# Refining a minibinder against an arachnid Xrcc1 N-terminal domain protein

The binder covers a stretch of β-sheet and its adjoining loops, where exposed nonpolar side chains lie within a border of charged ones. This surface belongs to an arachnid protein containing the N-terminal domain of the DNA-repair protein Xrcc1. All complex structures here are predicted, and the effects on binding are computed from them rather than measured.

Target sequence: MPVLKIQHVVSFSSEDKVHKAENLLKPETYRKWKCATPGEKQASVILQLEKASVISSIDIGNENSAFIEVLVARSSDPAPDFHVLLVASSFMTPMDARQGTNLNRVRMFGSDKLSQSYIKEKWDRIKVVCTQPFNKASVQTSIGDAPVSNHSTGKEVHKY

Starting binder, 89 residues: EEYELEYELDEEGIEELREKIRENLGEEMARMFRRMLRAIREGLANETPEERRERREYLEALLREIDEDEDALYERDERGRLRRYRRRR

Predicted starting complex, target first:
């Protein structure tokens, strides 16, 4: 199962001046994308893969997002219809989000965790949506970065 | 008994919840919530029992976050439908 390469960032909702969305293209795990302003409730990024590929696993490194959703589309579509590949999944409990604890979590999603409707088709666009609705009052938190393919971990599902 | 039902998460309750999310958290959050609920209904999430519990706790916490009403109570009925109750007076 080949590691998927990301060609470029198509768009993003916001980005920090240091932790830019382009960091998601880089292999070093300390390179991350963050939203521009602490306390943003939602951040998203759209990535273009180098070529249309079957996506059978996703590894996500989180910092401070309560849940993360992954969608897929095809650049050939003039009005891209994004389909849910990974249903919004929890990366922090609401209590931890409010307290600013346990901010970092890596989750690995194999084919059994991805939409069975879309795991056999080829896609070349990935949208990652990160949300943190629990930081509404007093604690500023950033929405964490997310590597969007198994490429970000260097793991191949076939060849452990 | 000191709480009266305001809505439940059947089809009407789901739309009411989505509108509350849109009004308080914005359109993108409302769309994501709809996608998540639809995916669950269509069996697109292969969840363990622990993951299902985490999702349930997540949804309940989200509703409390946007509701801000200290008198509101959320409980599930026997069919798993989430219901909102409001304390009388």

On the binder's helix 2, M29, M32 and M36 cover the target around T131, V87 and A88, while R35 forms a salt bridge with target E69. On helix 3, Y58, A61 and L62 meet the target patch around F67, P94, P133 and F134, and E51 and E65 pair with basic target residues. Each variant is built on the best design so far, called the template, and compared with it.

## Y58->K and E65->Y

Together, Y58->K and E65->Y on helix 3 produce a large predicted loss. In the template, Y58 lies against target A66, F67 and F134, and E65 pairs with target R98. The variant cannot be placed reliably, so its contacts are unknown. Putting a charge on a nonpolar patch is a plausible cost, although either substitution could be responsible.

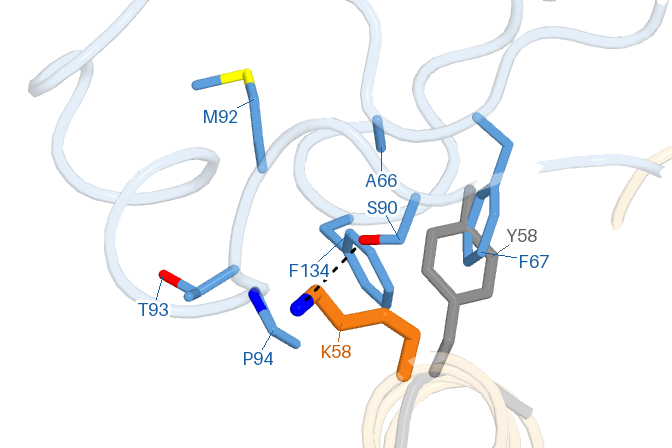
Y58->K beside target A66, F67 and F134, with the old side chain gray, the new one orange and target residues blue. Throughout, dashed lines are the polar contacts of just the one model drawn; the description keeps to bonds found in a majority of the models.

## M36->R and L44->E

The variant carrying M36->R in helix 2 and L44->E in the following loop comes out behind in the prediction. R36 still rests on target V87 and A88 and adds a hydrogen bond to the A88 backbone. E44 hydrogen-bonds to target S115 and S117, which leucine only grazed. These additions apparently fail to repay losses elsewhere, including the salt bridge from binder E51 to target R107.

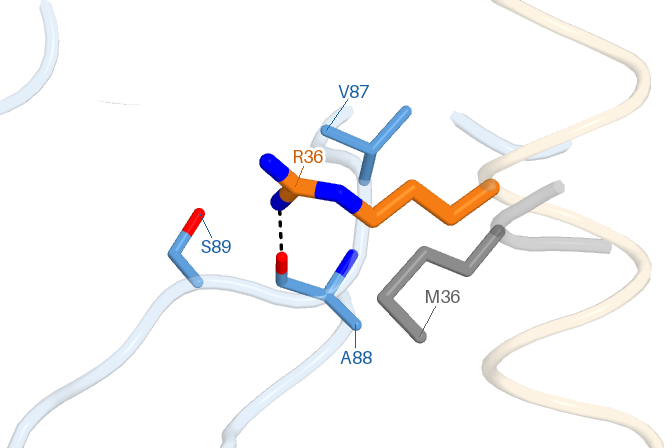
M36->R next to target V87, A88 and S89.

## M29->L and Y58->Q

Combining M29->L with Y58->Q leaves the prediction essentially level, and the template is kept. Leucine preserves methionine's contact with target T131. Glutamine stays on target F67 but exchanges A66 and F134 for S90 and P94, which suggests that position 58 can do without an aromatic ring.

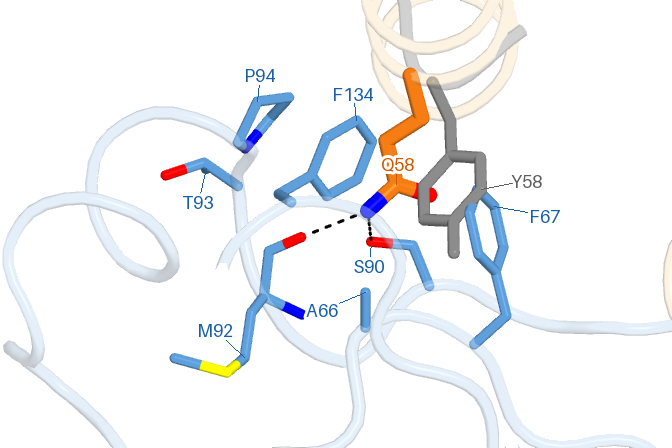
Y58->Q among target A66, F67, S90, P94 and F134.

## M29->R and E51->Y

The pair M29->R and E51->Y is computed to be strongly unfavorable. No dependable binding geometry emerges, leaving only the old contacts as a guide. Arginine brings a charge to where methionine lay on target T131, and tyrosine cannot reproduce the salt bridges from E51 to target R107 and K113. Both may contribute.

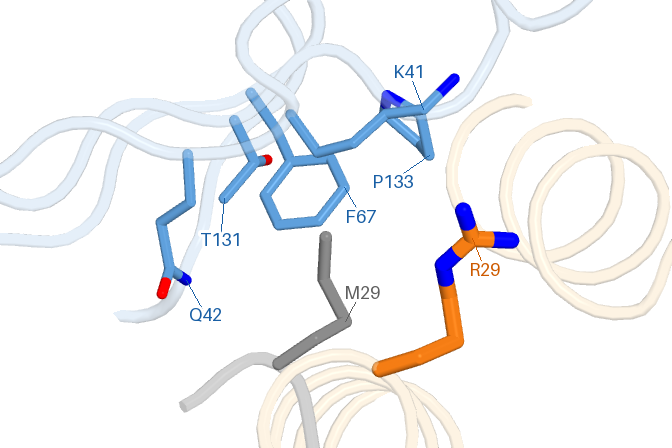
M29->R near target Q42, F67 and T131, with the variant laid onto the template's pose.

## E28->R and A61->I

A large predicted loss follows from E28->R and A61->I. Binder E28 originally touches target Q42, while the small A61 fits against target P94 and F134. The variant's position on the target is uncertain, but charge reversal near target K41 and crowding by a β-branched side chain are both possible causes.

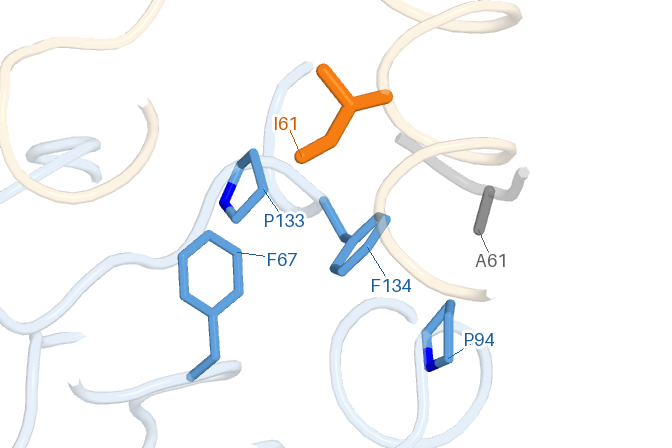
A61->I near target P94 and F134, with the variant superimposed on the template's pose.

## R35->K and A61->T

With R35->K and A61->T, the design comes out far behind in the prediction and has no well-defined docking. Lysine keeps the charge of R35 but may not match the way it pairs with target E69 while lying across L71 and V84. Threonine, for its part, adds bulk and a hydroxyl where alanine faced target P94 and F134.

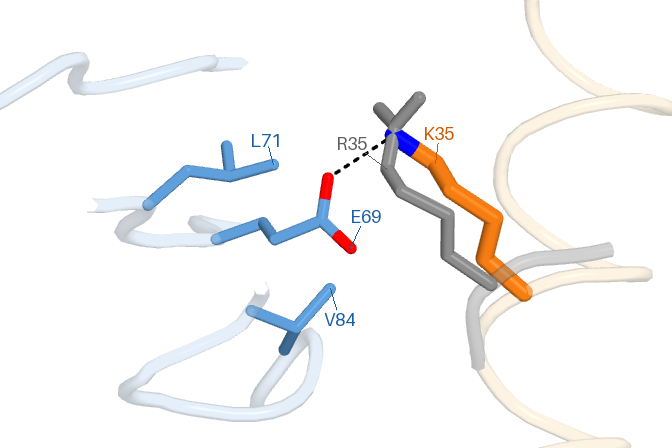
R35->K with target E69, L71 and V84.

## R55->Q and A61->L

Introducing R55->Q and A61->L into helix 3 is computed to be unfavorable. Position 55 only brushes target A88 before and after, and leucine retains alanine's contacts with target P94 and F134, so the contacts do not explain the result. Every larger residue tried at 61 accompanies a loss, hinting at limited room, though none is tested alone.

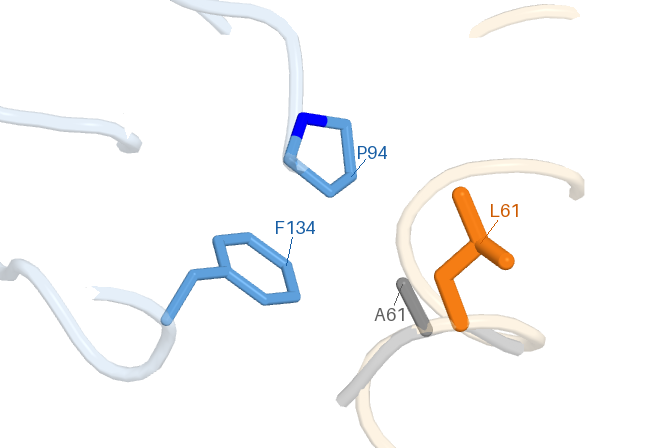
A61->L against target P94 and F134.

## E51->S and E65->N

The substitutions E51->S and E65->N give a predicted loss. The template's glutamates form salt bridges, E51 with target R107 and K113, and E65 with target R98. Shorter, neutral side chains presumably give up that attraction, but the modelled complex is too uncertain to show what replaces it.

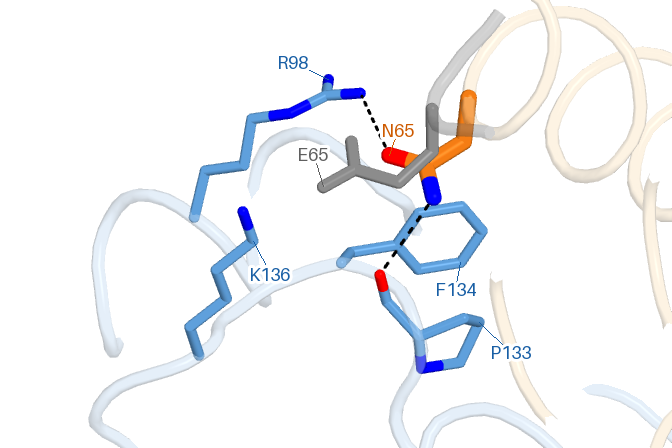
E65->N near target R98, P133, F134 and K136.

## R35->E and E68->M

Pairing R35->E with the loop substitution E68->M is computed to be highly unfavorable, and no reliable complex results. Glutamate at 35 would face target E69, probably turning attraction into repulsion. Methionine also cannot keep the salt bridge from binder E68 to target K136. The starting design remains the template.

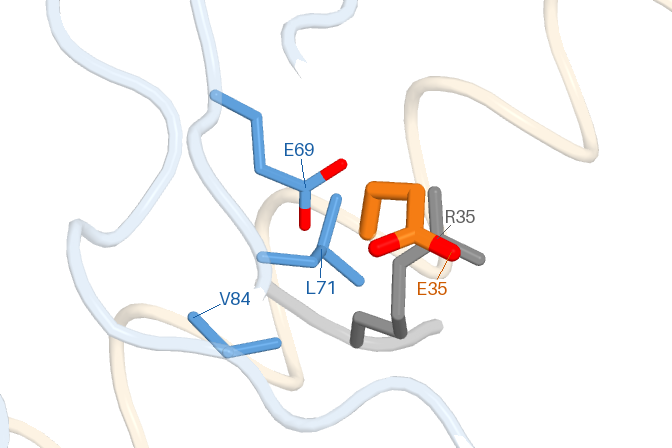
R35->E near target E69, L71 and V84, with the variant laid onto the template's pose.

## L25->V and E65->L

A large predicted gain follows from L25->V in helix 1 and E65->L in helix 3. Whereas L25 scarcely reached target P133, V25 rests against target K41. L65 gives up the salt bridge to target R98 and lies on P133 as well as F134. The backbones of binder E28 and M29 also gain hydrogen bonds to target Q42.

Leucine plausibly suits the nonpolar proline and phenylalanine rings, and an exposed salt bridge is often worth little because water competes for both charges. The gain nevertheless belongs to the pair, and both substitutions enter the template.

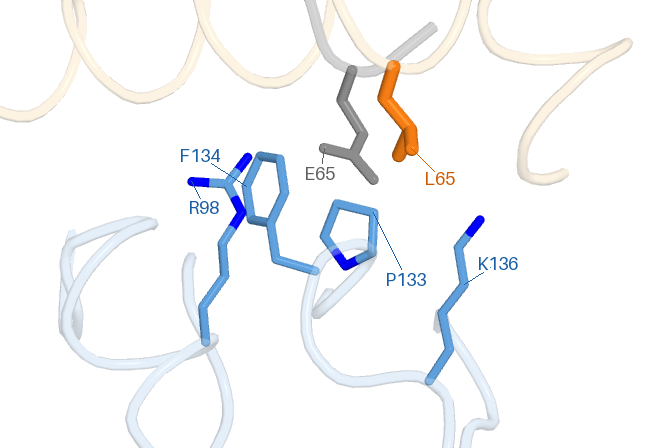
E65->L beside target R98, P133 and F134.

## M29->W and R35->E

Against the new template, M29->W with R35->E comes out far behind in the prediction. The binder finds no convincing placement. Tryptophan may be too bulky for methionine's site on target T131 and P133, and the repeated loss with R35->E fits repulsion from target E69, without isolating it.

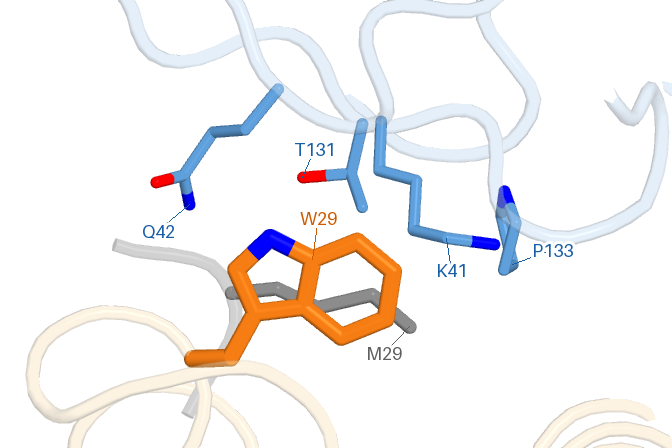
M29->W among target K41, Q42, T131 and P133.

## N46->D and R76->L

The combination of N46->D and R76->L is computed to be favorable, and both are carried forward. In the loop after helix 2, D46 keeps a backbone hydrogen bond to target K113 but loses asparagine's bond to the backbone of target D112, and now sits against that residue's like charge. Position 76, on strand 2, has no lasting contact with the target in either form. The contacts offer no clear reason for the gain.

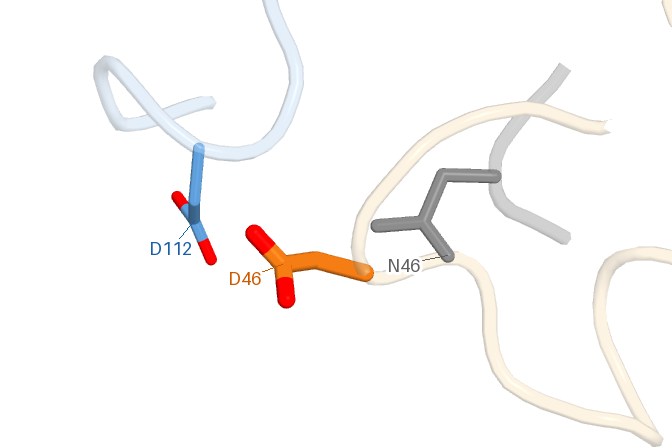
N46->D beside target D112, with the old binder laid onto the new pose.

## D46->E and L62->N

Making D46->E and L62->N causes a large predicted loss. The contacts hardly change: E46 remains beside target D112, and N62 still touches target P133. Asparagine may pay for shedding water against a proline ring that offers no hydrogen bond, though the longer acid at 46 could also matter.

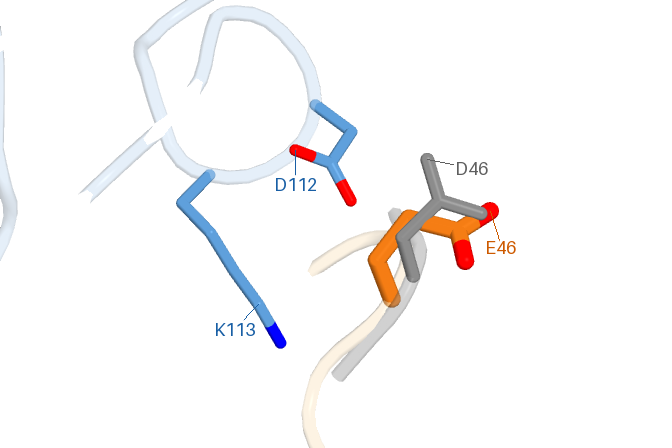
D46->E with target D112 and K113.

## D46->N and Y58->I

The variant with D46->N and Y58->I comes out ahead in the prediction and becomes the template. Restoring asparagine removes the like charge near target D112 and recovers the hydrogen bond to its backbone. Isoleucine keeps tyrosine's contacts with target A66, F67 and F134 and adds P94, while binder M29 now reaches target F67. Relief of repulsion and a closer nonpolar fit may both help.

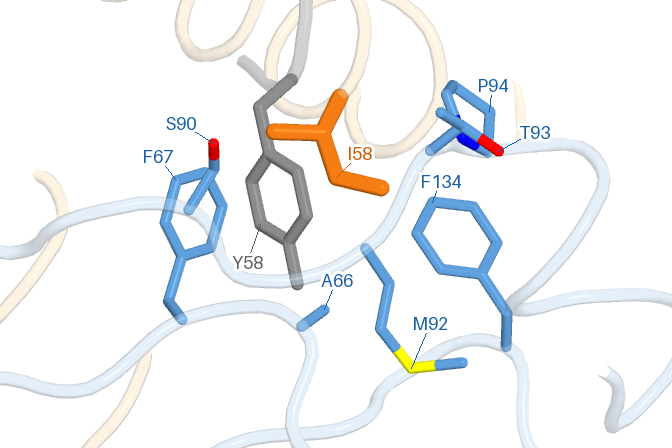
Y58->I among target A66, F67, P94 and F134.

## V25->Y and I58->F

The aromatic substitutions V25->Y and I58->F bring a predicted loss. Y25 keeps target K41 but loses P133, which valine touches in the current template, and F58 trades target P94 for P133. Binder E28 also loses its contacts with target Q42 and V129, suggesting that the added bulk disturbs the start of helix 2.

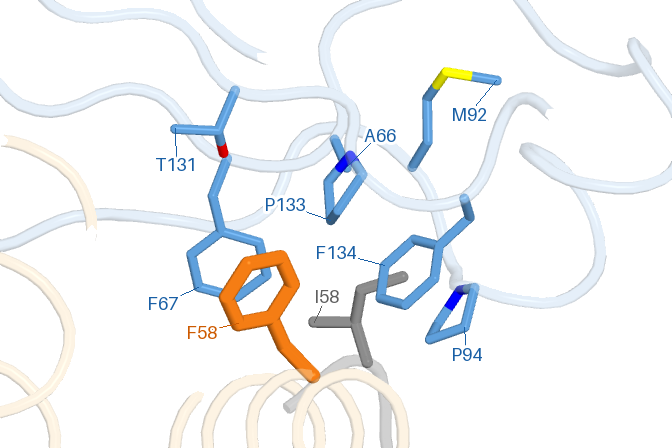
I58->F near target F67, P94, P133 and F134.

## E54->K and I58->L

On helix 3, E54->K with I58->L is computed to be strongly unfavorable, with no trustworthy arrangement of the complex. E54 forms a salt bridge with target R105 in the template, so lysine would probably be repelled. Leucine may also fit the target patch around F67 differently from isoleucine.

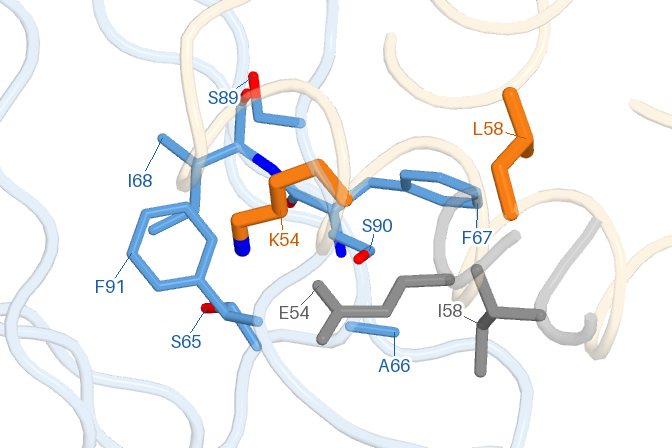
I58->L and E54->K near target A66, F67 and S90, with the variant laid onto the template's pose.

## The final design and what the target favors

The best design carries L25->V, Y58->I, E65->L and R76->L, with N46 restored. It comes out far ahead of the start in the prediction, and its interface is modelled with confidence.

Final sequence: EEYELEYELDEEGIEELREKIRENVGEEMARMFRRMLRAIREGLANETPEERRERREILEALLRLIDEDEDALYELDERGRLRRYRRRR

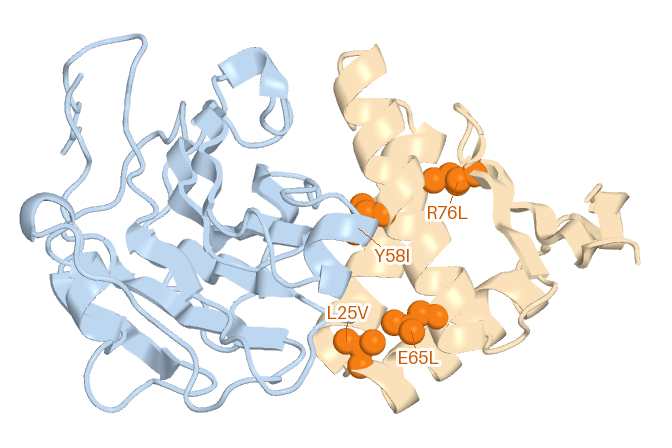
The final complex, with the target pale blue, the binder pale orange and side chains that differ from the start as orange spheres.

The predictions favor a nonpolar center built from small and medium side chains. Binder M29, M32, M36 and A39 cover the target around F67, V87, A88 and T131. Binder I58, A61, L62 and L65 cover the patch around target P94, P133 and F134, with binder V25 at its edge. Around this center, the favored charges complement the target: R35 for target E69, E51 for target R107 and K113, E54 for target R105, and E28 for target K127. Neutral N46 supplies a hydrogen bond to the backbone of target D112.

Because the substitutions come in pairs, rules for single positions remain inferences. With that caution, the predictions argue against reversing or removing those charges, placing arginine or tryptophan at 29, enlarging A61, putting a charge at 58, or making 62 polar.